# Changing an antibody Fv against a bacterial cupin domain-containing protein

Target, a bacterial cupin domain-containing protein: MDVKLKHLESIPAYRGPHAIEGIRFRPAGSALGVSAWGMNVLEIDAGCTHYPEHDHAGDGQEEVYVVLRGSARLRVGDHETELVEGDLVRVGPDTVRKILPGDRGVTVLALGGTPGKVFESSLG

Starting Fv, numbered sequentially along each chain: VH: QVQLVQSGGGLVQPGGSLRVSCAASGFNSDNDLIDWVRQAPGKGFEWVGRSRSIGNDYTTEYAASVRGRFTISRHTSEDLLYLELNTVKTEDTAVYFCARFGFDLFDSGPNSNANTIWGQGTMVTVSS VL: DIQMTQSPSSVSASVGDRVIITCRASQGVLKVLAWYQQKPGRAPRLLIYDASKLQSGVPSRFSGRGSGTEFTLTINSLQPEDFATYYCQQAIFPEYTFGGGTKVEIK

All structures and binding effects here are predicted by computer, and none was measured in an experiment.

## Heavy CDR-H3 and its neighbours

What does heavy Gly55Ser + Phe101Glu + Leu105Ile, with light Pro94Ser, do to the starting design? Leu105 rests against target Tyr14 and Phe25, while Gly55, Phe101 and Pro94 only graze target His50, His18 and Pro17, respectively.

Prediction: Affinity rises, and this mutant becomes the incumbent, the best design so far. Ile105 keeps the old contacts and adds target His18, Ala19 and Ile20. Ser55 meets target Ile20 and hydrogen-bonds to the His50 backbone. Glu101 bonds to target His18 as light Tyr96 lets go of it, and light Ser94 has no steady partner. Broader packing and new polar contacts may both help, but no single change can take the credit.

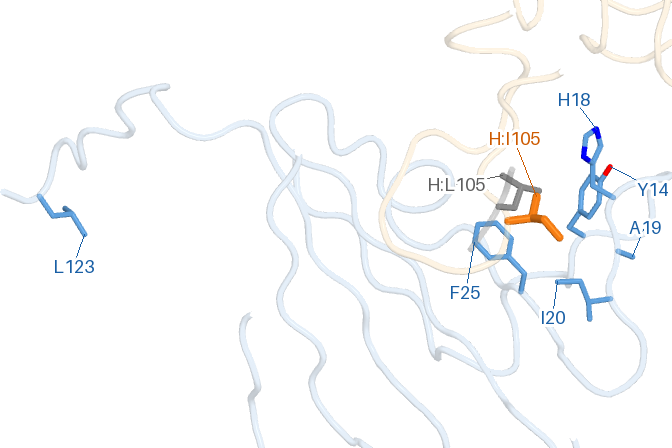
Heavy Leu105Ile beside target Tyr14, His18, Ala19, Ile20 and Phe25, with the old side chain gray, the new one orange and the target blue. Only one of the repeated predictions is pictured each time, with dashes for its possible hydrogen bonds; the discussion ignores those that don't recur across predictions.

How does the incumbent respond to heavy Leu33Val + Phe106Ser? Leu33 lies against target Pro17 and His18. Phe106 contacts target Tyr51, Pro52 and His54, and its backbone hydrogen-bonds to Tyr51.

Prediction: Affinity falls sharply. The mutant has no reliable bound arrangement, so its contacts cannot be read. Both changes shrink a hydrophobic side chain, which probably leaves too little packing.

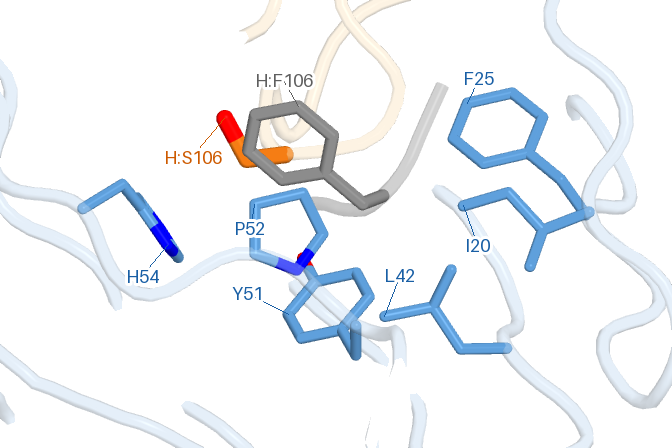
Heavy Phe106Ser with target Ile20, Phe25, Tyr51, Pro52 and His54.

What about heavy Phe103Asp + Ile105Tyr, with light Leu30Phe? Phe103 contacts target Tyr14 and His18, Ile105 spans target Tyr14, His18, Ala19, Ile20 and Phe25, and Leu30 has no steady partner.

Prediction: Affinity rises, and these changes join the incumbent. Tyr105 sits against target Tyr14, His18 and Phe25, Asp103 only brushes His18, and light Phe30 still lacks a partner. Heavy Phe106 picks up target Ile20, while heavy Ser108 loses its bond to target Gln61. A ring at 105 may suit its aromatic surroundings and make the ring at 103 dispensable, though the effects are not separated.

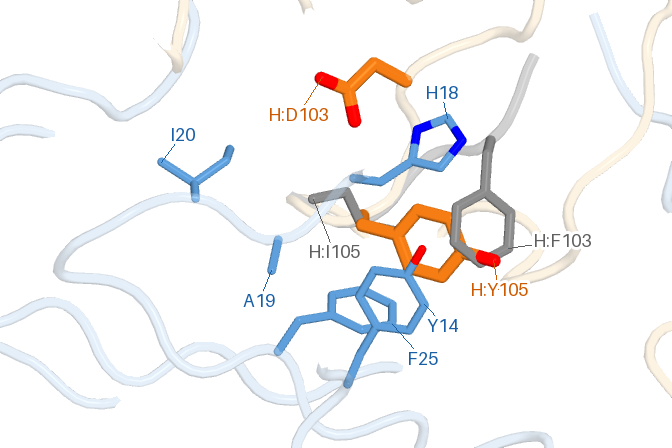
Heavy Ile105Tyr + Phe103Asp beside target Tyr14, His18 and Phe25.

What follows from lengthening side chains with heavy Ser55Thr + Asp107Glu? Ser55 touches target Ile20 and bonds to the His50 backbone. Asp107 hydrogen-bonds to target His54, His56 and, through its backbone, Asn40, and lies near the like-charged target Glu63.

Prediction: There is a large fall in affinity, and the binder shifts on the target. Thr55 keeps similar partners, but Glu107 hardly reaches target His56. The backbone bonds from heavy Phe106 to target Tyr51 and from heavy Ser108 to target Met39 disappear. The longer acid may not fit this polar pocket, although Thr55 could contribute.

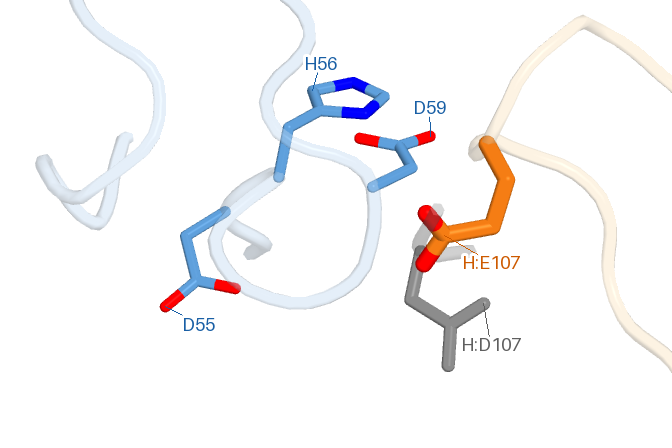
Heavy Asp107Glu near target Asp55, His56 and Asp59, with the old binder laid onto the new pose.

How does heavy Ser55Asp + Asp104Gly + Phe106Ile fare? Ser55 contacts target Ile20 and His50, Asp104 grazes target Phe25, and Phe106 lies against target Ile20, Tyr51, Pro52 and His54.

Prediction: Affinity falls steeply, and no dependable pose emerges. Losing the ring at 106, loosening the loop with glycine and placing a charge beside target Ile20 are all possible causes.

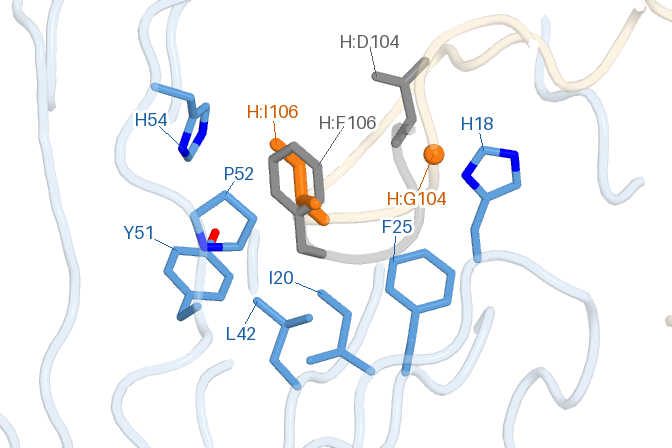
Heavy Phe106Ile + Asp104Gly with target His18, Ile20, Phe25, Tyr51, Pro52 and His54.

## Light CDR-L3

What happens with light Phe93Tyr, which adds a hydroxyl to a residue with no steady target contact?

Prediction: Affinity rises, so Tyr93 is carried forward. It only skims target Pro17. Elsewhere, heavy Asn56 bonds to the backbone of target Glu21, and heavy Asp103 and Asp104 engage target His18, while heavy Asn31, Ser55 and Asp107 lose bonds to target Glu53, His50 and His54, respectively. The contacts do not clearly explain the gain, which may be indirect.

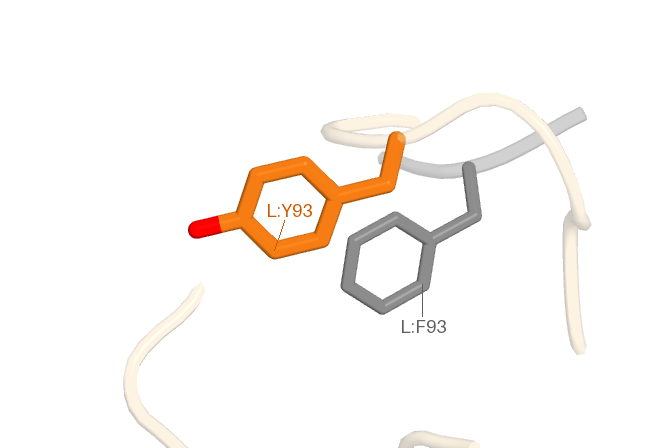
Light Phe93Tyr, with no target residue close enough to be drawn.

And light Ala91Asp + Ile92Trp? Ala91 has no steady partner, and Ile92 makes only glancing contact with target Tyr14 and Gly16.

Prediction: A rise in affinity makes this mutant the incumbent. Trp92 spreads over target Pro12, Ala13, Tyr14 and Pro27 and forms a backbone-to-backbone bond with Gly16. Asp91 meets target Pro17 and bonds through its backbone to Tyr14. Light Phe30 now settles against target Pro27, Ser30 and Ala31. The broad indole plausibly covers nonpolar surface that isoleucine could not, though neither change is tried alone.

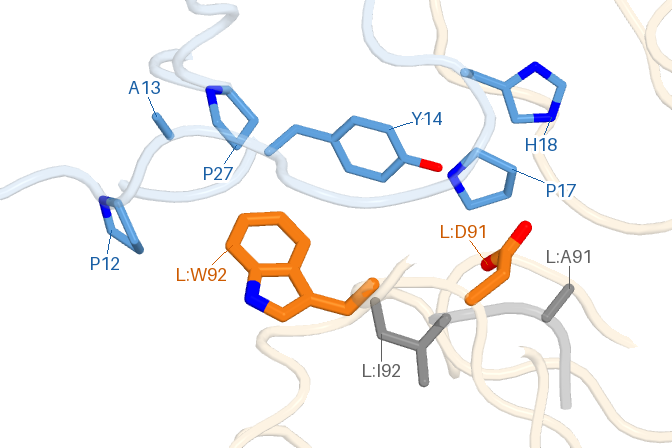
Light Ile92Trp + Ala91Asp beside target Pro12, Ala13, Tyr14, Pro17 and Pro27.

## Around target His18

What comes of heavy Asp104Tyr + Phe106Ser + Asn111Val, with light Ser94Arg? Asp104 contacts target His18 and Ile20, and Phe106 covers target Ile20, Tyr51, Pro52 and His54. Asn111 has no steady partner, and Ser94 brushes target Arg15, Gly16 and Pro17.

Prediction: Affinity falls a long way. Light Arg94 gains a backbone bond to target Arg15, but heavy Tyr104, Ser106 and Val111 make only faint contact. Heavy Tyr105 moves toward target Tyr51 and Pro52, and backbone bonds to target His18 and Met39 are lost. The loop seems to rearrange, perhaps to fill the space left by Phe106.

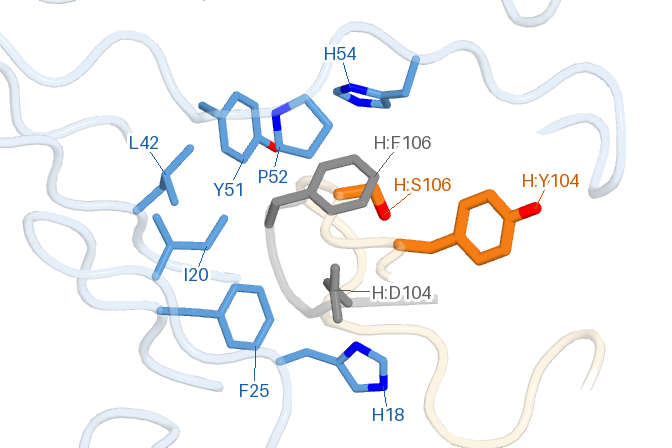
Heavy Phe106Ser + Asp104Tyr with target His18, Ile20, Phe25, Tyr51, Pro52 and His54.

What does heavy Tyr105Ser do alone? Tyr105 nestles among target Tyr14, His18 and Phe25 and shares a backbone bond with His18.

Prediction: The fall in affinity is large. Ser105 turns up at target Tyr51 and His54, away from its former partners. Leucine, isoleucine and tyrosine have all occupied the Tyr14 and Phe25 patch, so serine is probably too small and polar to hold the loop there.

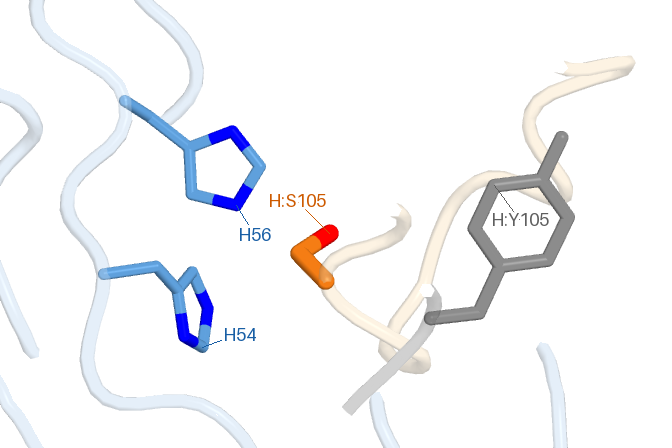
Heavy Tyr105Ser near target His54 and His56, with the old binder laid onto the new pose.

What is the effect of heavy Ser53Arg, at a CDR-H2 position with no steady target contact?

Prediction: Affinity falls. Arg53 scarcely touches target His18. Heavy Gly102 and Asn113 gain bonds to that histidine, but heavy Ser55 leaves target Ile20, light Lys31 loses its bond to target Ser30, and heavy Asp57 nears the like-charged target Glu21. The long side chain may disturb its loop without finding a useful partner.

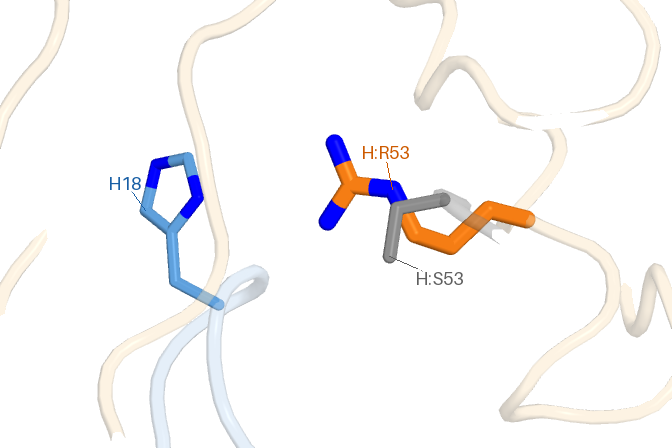
Heavy Ser53Arg beside target His18.

What results from heavy Tyr105Ile + Pro110Phe? Tyr105 contacts target Tyr14, His18 and Phe25, whereas Pro110 has no steady partner.

Prediction: Here affinity falls. Phe110 and heavy Phe106 take over the target's Tyr14 and Phe25 patch, with Phe106 leaving Tyr51 and Pro52, while Ile105 moves to target Pro52 and His54. Isoleucine sat at Tyr14 and Phe25 in an earlier incumbent, so the reshuffle may reflect the lost proline or the competing ring as much as the change at 105.

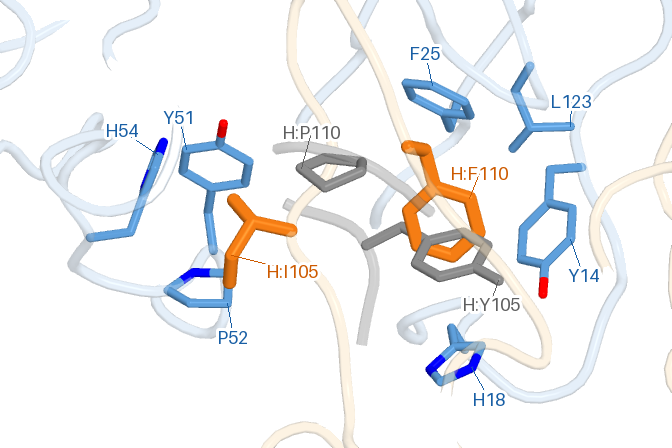
Heavy Tyr105Ile + Pro110Phe with target Tyr14, His18, Phe25, Tyr51, Pro52 and His54, the old binder laid onto the new pose.

How does heavy Leu33Val fare by itself, given that Leu33 rests on target Pro17 and His18?

Prediction: Affinity falls sharply. Val33 keeps the same partners, so its own contacts do not explain the result. However, heavy Tyr105 loses its packing and backbone bond with target His18, and heavy Asp104 leaves target Ile20. Leucine's extra reach may hold His18 where CDR-H3 can grip it.

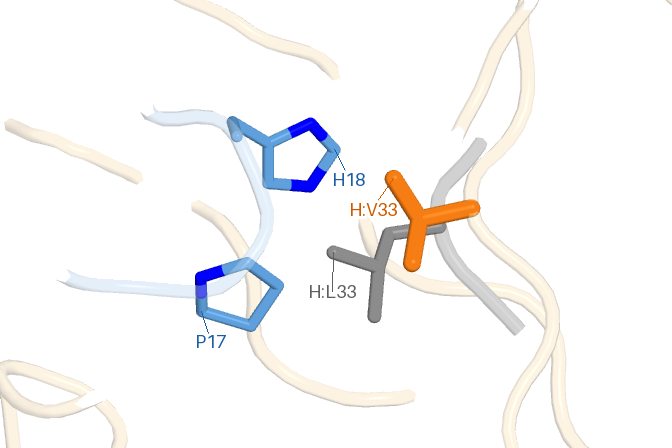
Heavy Leu33Val against target Pro17 and His18.

## Heavy CDR-H2 and the nearby H3 tip

What does heavy Asn56Asp do? Asn56 hydrogen-bonds to the backbone of target Ala19 and Glu21.

Prediction: Affinity takes a large fall. Asp56 loses those bonds and sits near the negative charge of target Glu21, while heavy Ser55 slips off target Ile20. Aspartate cannot donate hydrogen bonds as the amide can, and charge repulsion probably adds to the cost.

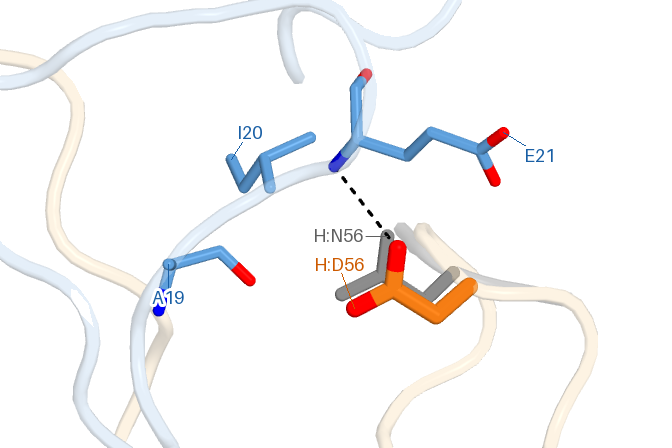
Heavy Asn56Asp beside target Ala19, Ile20 and Glu21.

And the combination heavy Asn56Asp + Phe106Thr? Asn56 bonds to target Ala19 and Glu21, and Phe106 lies against target Ile20, Tyr51, Pro52 and His54.

Prediction: Again affinity falls steeply. Asp56 has no steady partner, Thr106 merely brushes target Phe25 and Tyr51, and heavy Ser55 loses target Ile20 and His50. Since Asn56Asp alone causes a large predicted fall, the cost of Thr106 is uncertain.

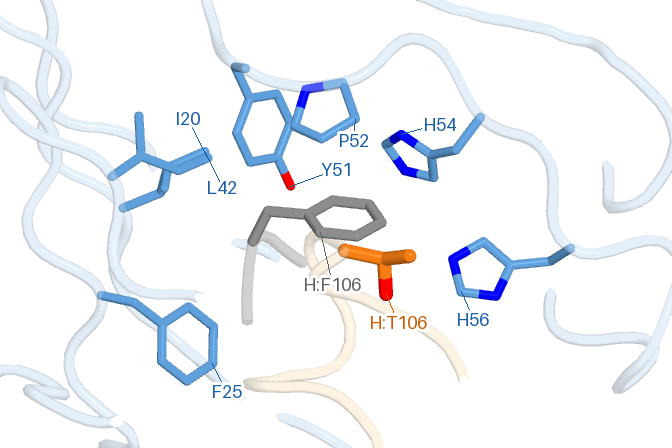
Heavy Phe106Thr with target Ile20, Phe25, Tyr51, Pro52 and His54.

## Light CDR-L1

What happens with light Lys31His, where Lys31 hydrogen-bonds to the backbone of target Ser30?

Prediction: Affinity holds about level, and the incumbent keeps Lys31. His31 bonds to target Ser30 and rests against it, apparently trading one polar contact for a comparable one.

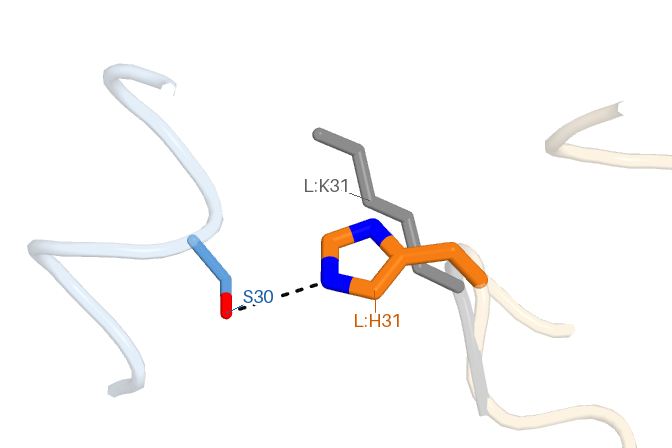
Light Lys31His beside target Ser30.

## What the target wants from a binder

The best design carries heavy Gly55Ser + Phe101Glu + Phe103Asp + Leu105Tyr and light Leu30Phe + Ala91Asp + Ile92Trp + Phe93Tyr + Pro94Ser. Its predicted affinity is far above that of the start, and its interface is modelled with confidence.

Best design: VH: QVQLVQSGGGLVQPGGSLRVSCAASGFNSDNDLIDWVRQAPGKGFEWVGRSRSISNDYTTEYAASVRGRFTISRHTSEDLLYLELNTVKTEDTAVYFCAREGDDYFDSGPNSNANTIWGQGTMVTVSS VL: DIQMTQSPSSVSASVGDRVIITCRASQGVFKVLAWYQQKPGRAPRLLIYDASKLQSGVPSRFSGRGSGTEFTLTINSLQPEDFATYYCQQDWYSEYTFGGGTKVEIK

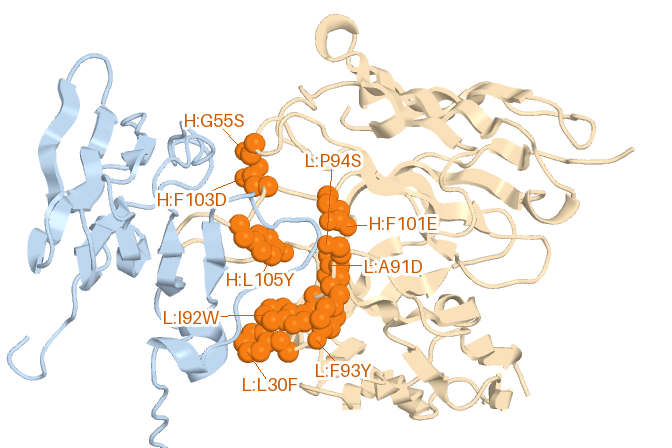
The whole final complex, with the target pale blue, the binder pale orange and the side chains that differ from the start as orange spheres.

The predictions favor large hydrophobic side chains around the target loop from Pro12 to Glu21: heavy Leu33 on Pro17 and His18, heavy Tyr105 among Tyr14, His18 and Phe25, and light Trp92 across Pro12 to Tyr14 and Pro27, with light Phe30 alongside. They also favor light Tyr93, for unclear reasons, and an aromatic heavy 106 against target Ile20, Tyr51, Pro52 and His54. Every mutant replacing that ring fares much worse, though each carries other changes too.

At polar sites, the predictions favor a neutral hydrogen-bond donor at heavy 56 and the short heavy Asp107 near target Asn40 and His56. Its neighbour Ser108, never varied, bonds to target Met39, Asn40, Glu63 and Gly112. Light 31 accepts lysine or histidine.

The predictions argue against valine at heavy 33, serine at heavy 105, arginine at heavy 53 and an acid facing target Glu21. On evidence from combined changes only, they also discourage lengthening heavy Asp107 or replacing heavy Pro110 with a bulky ring.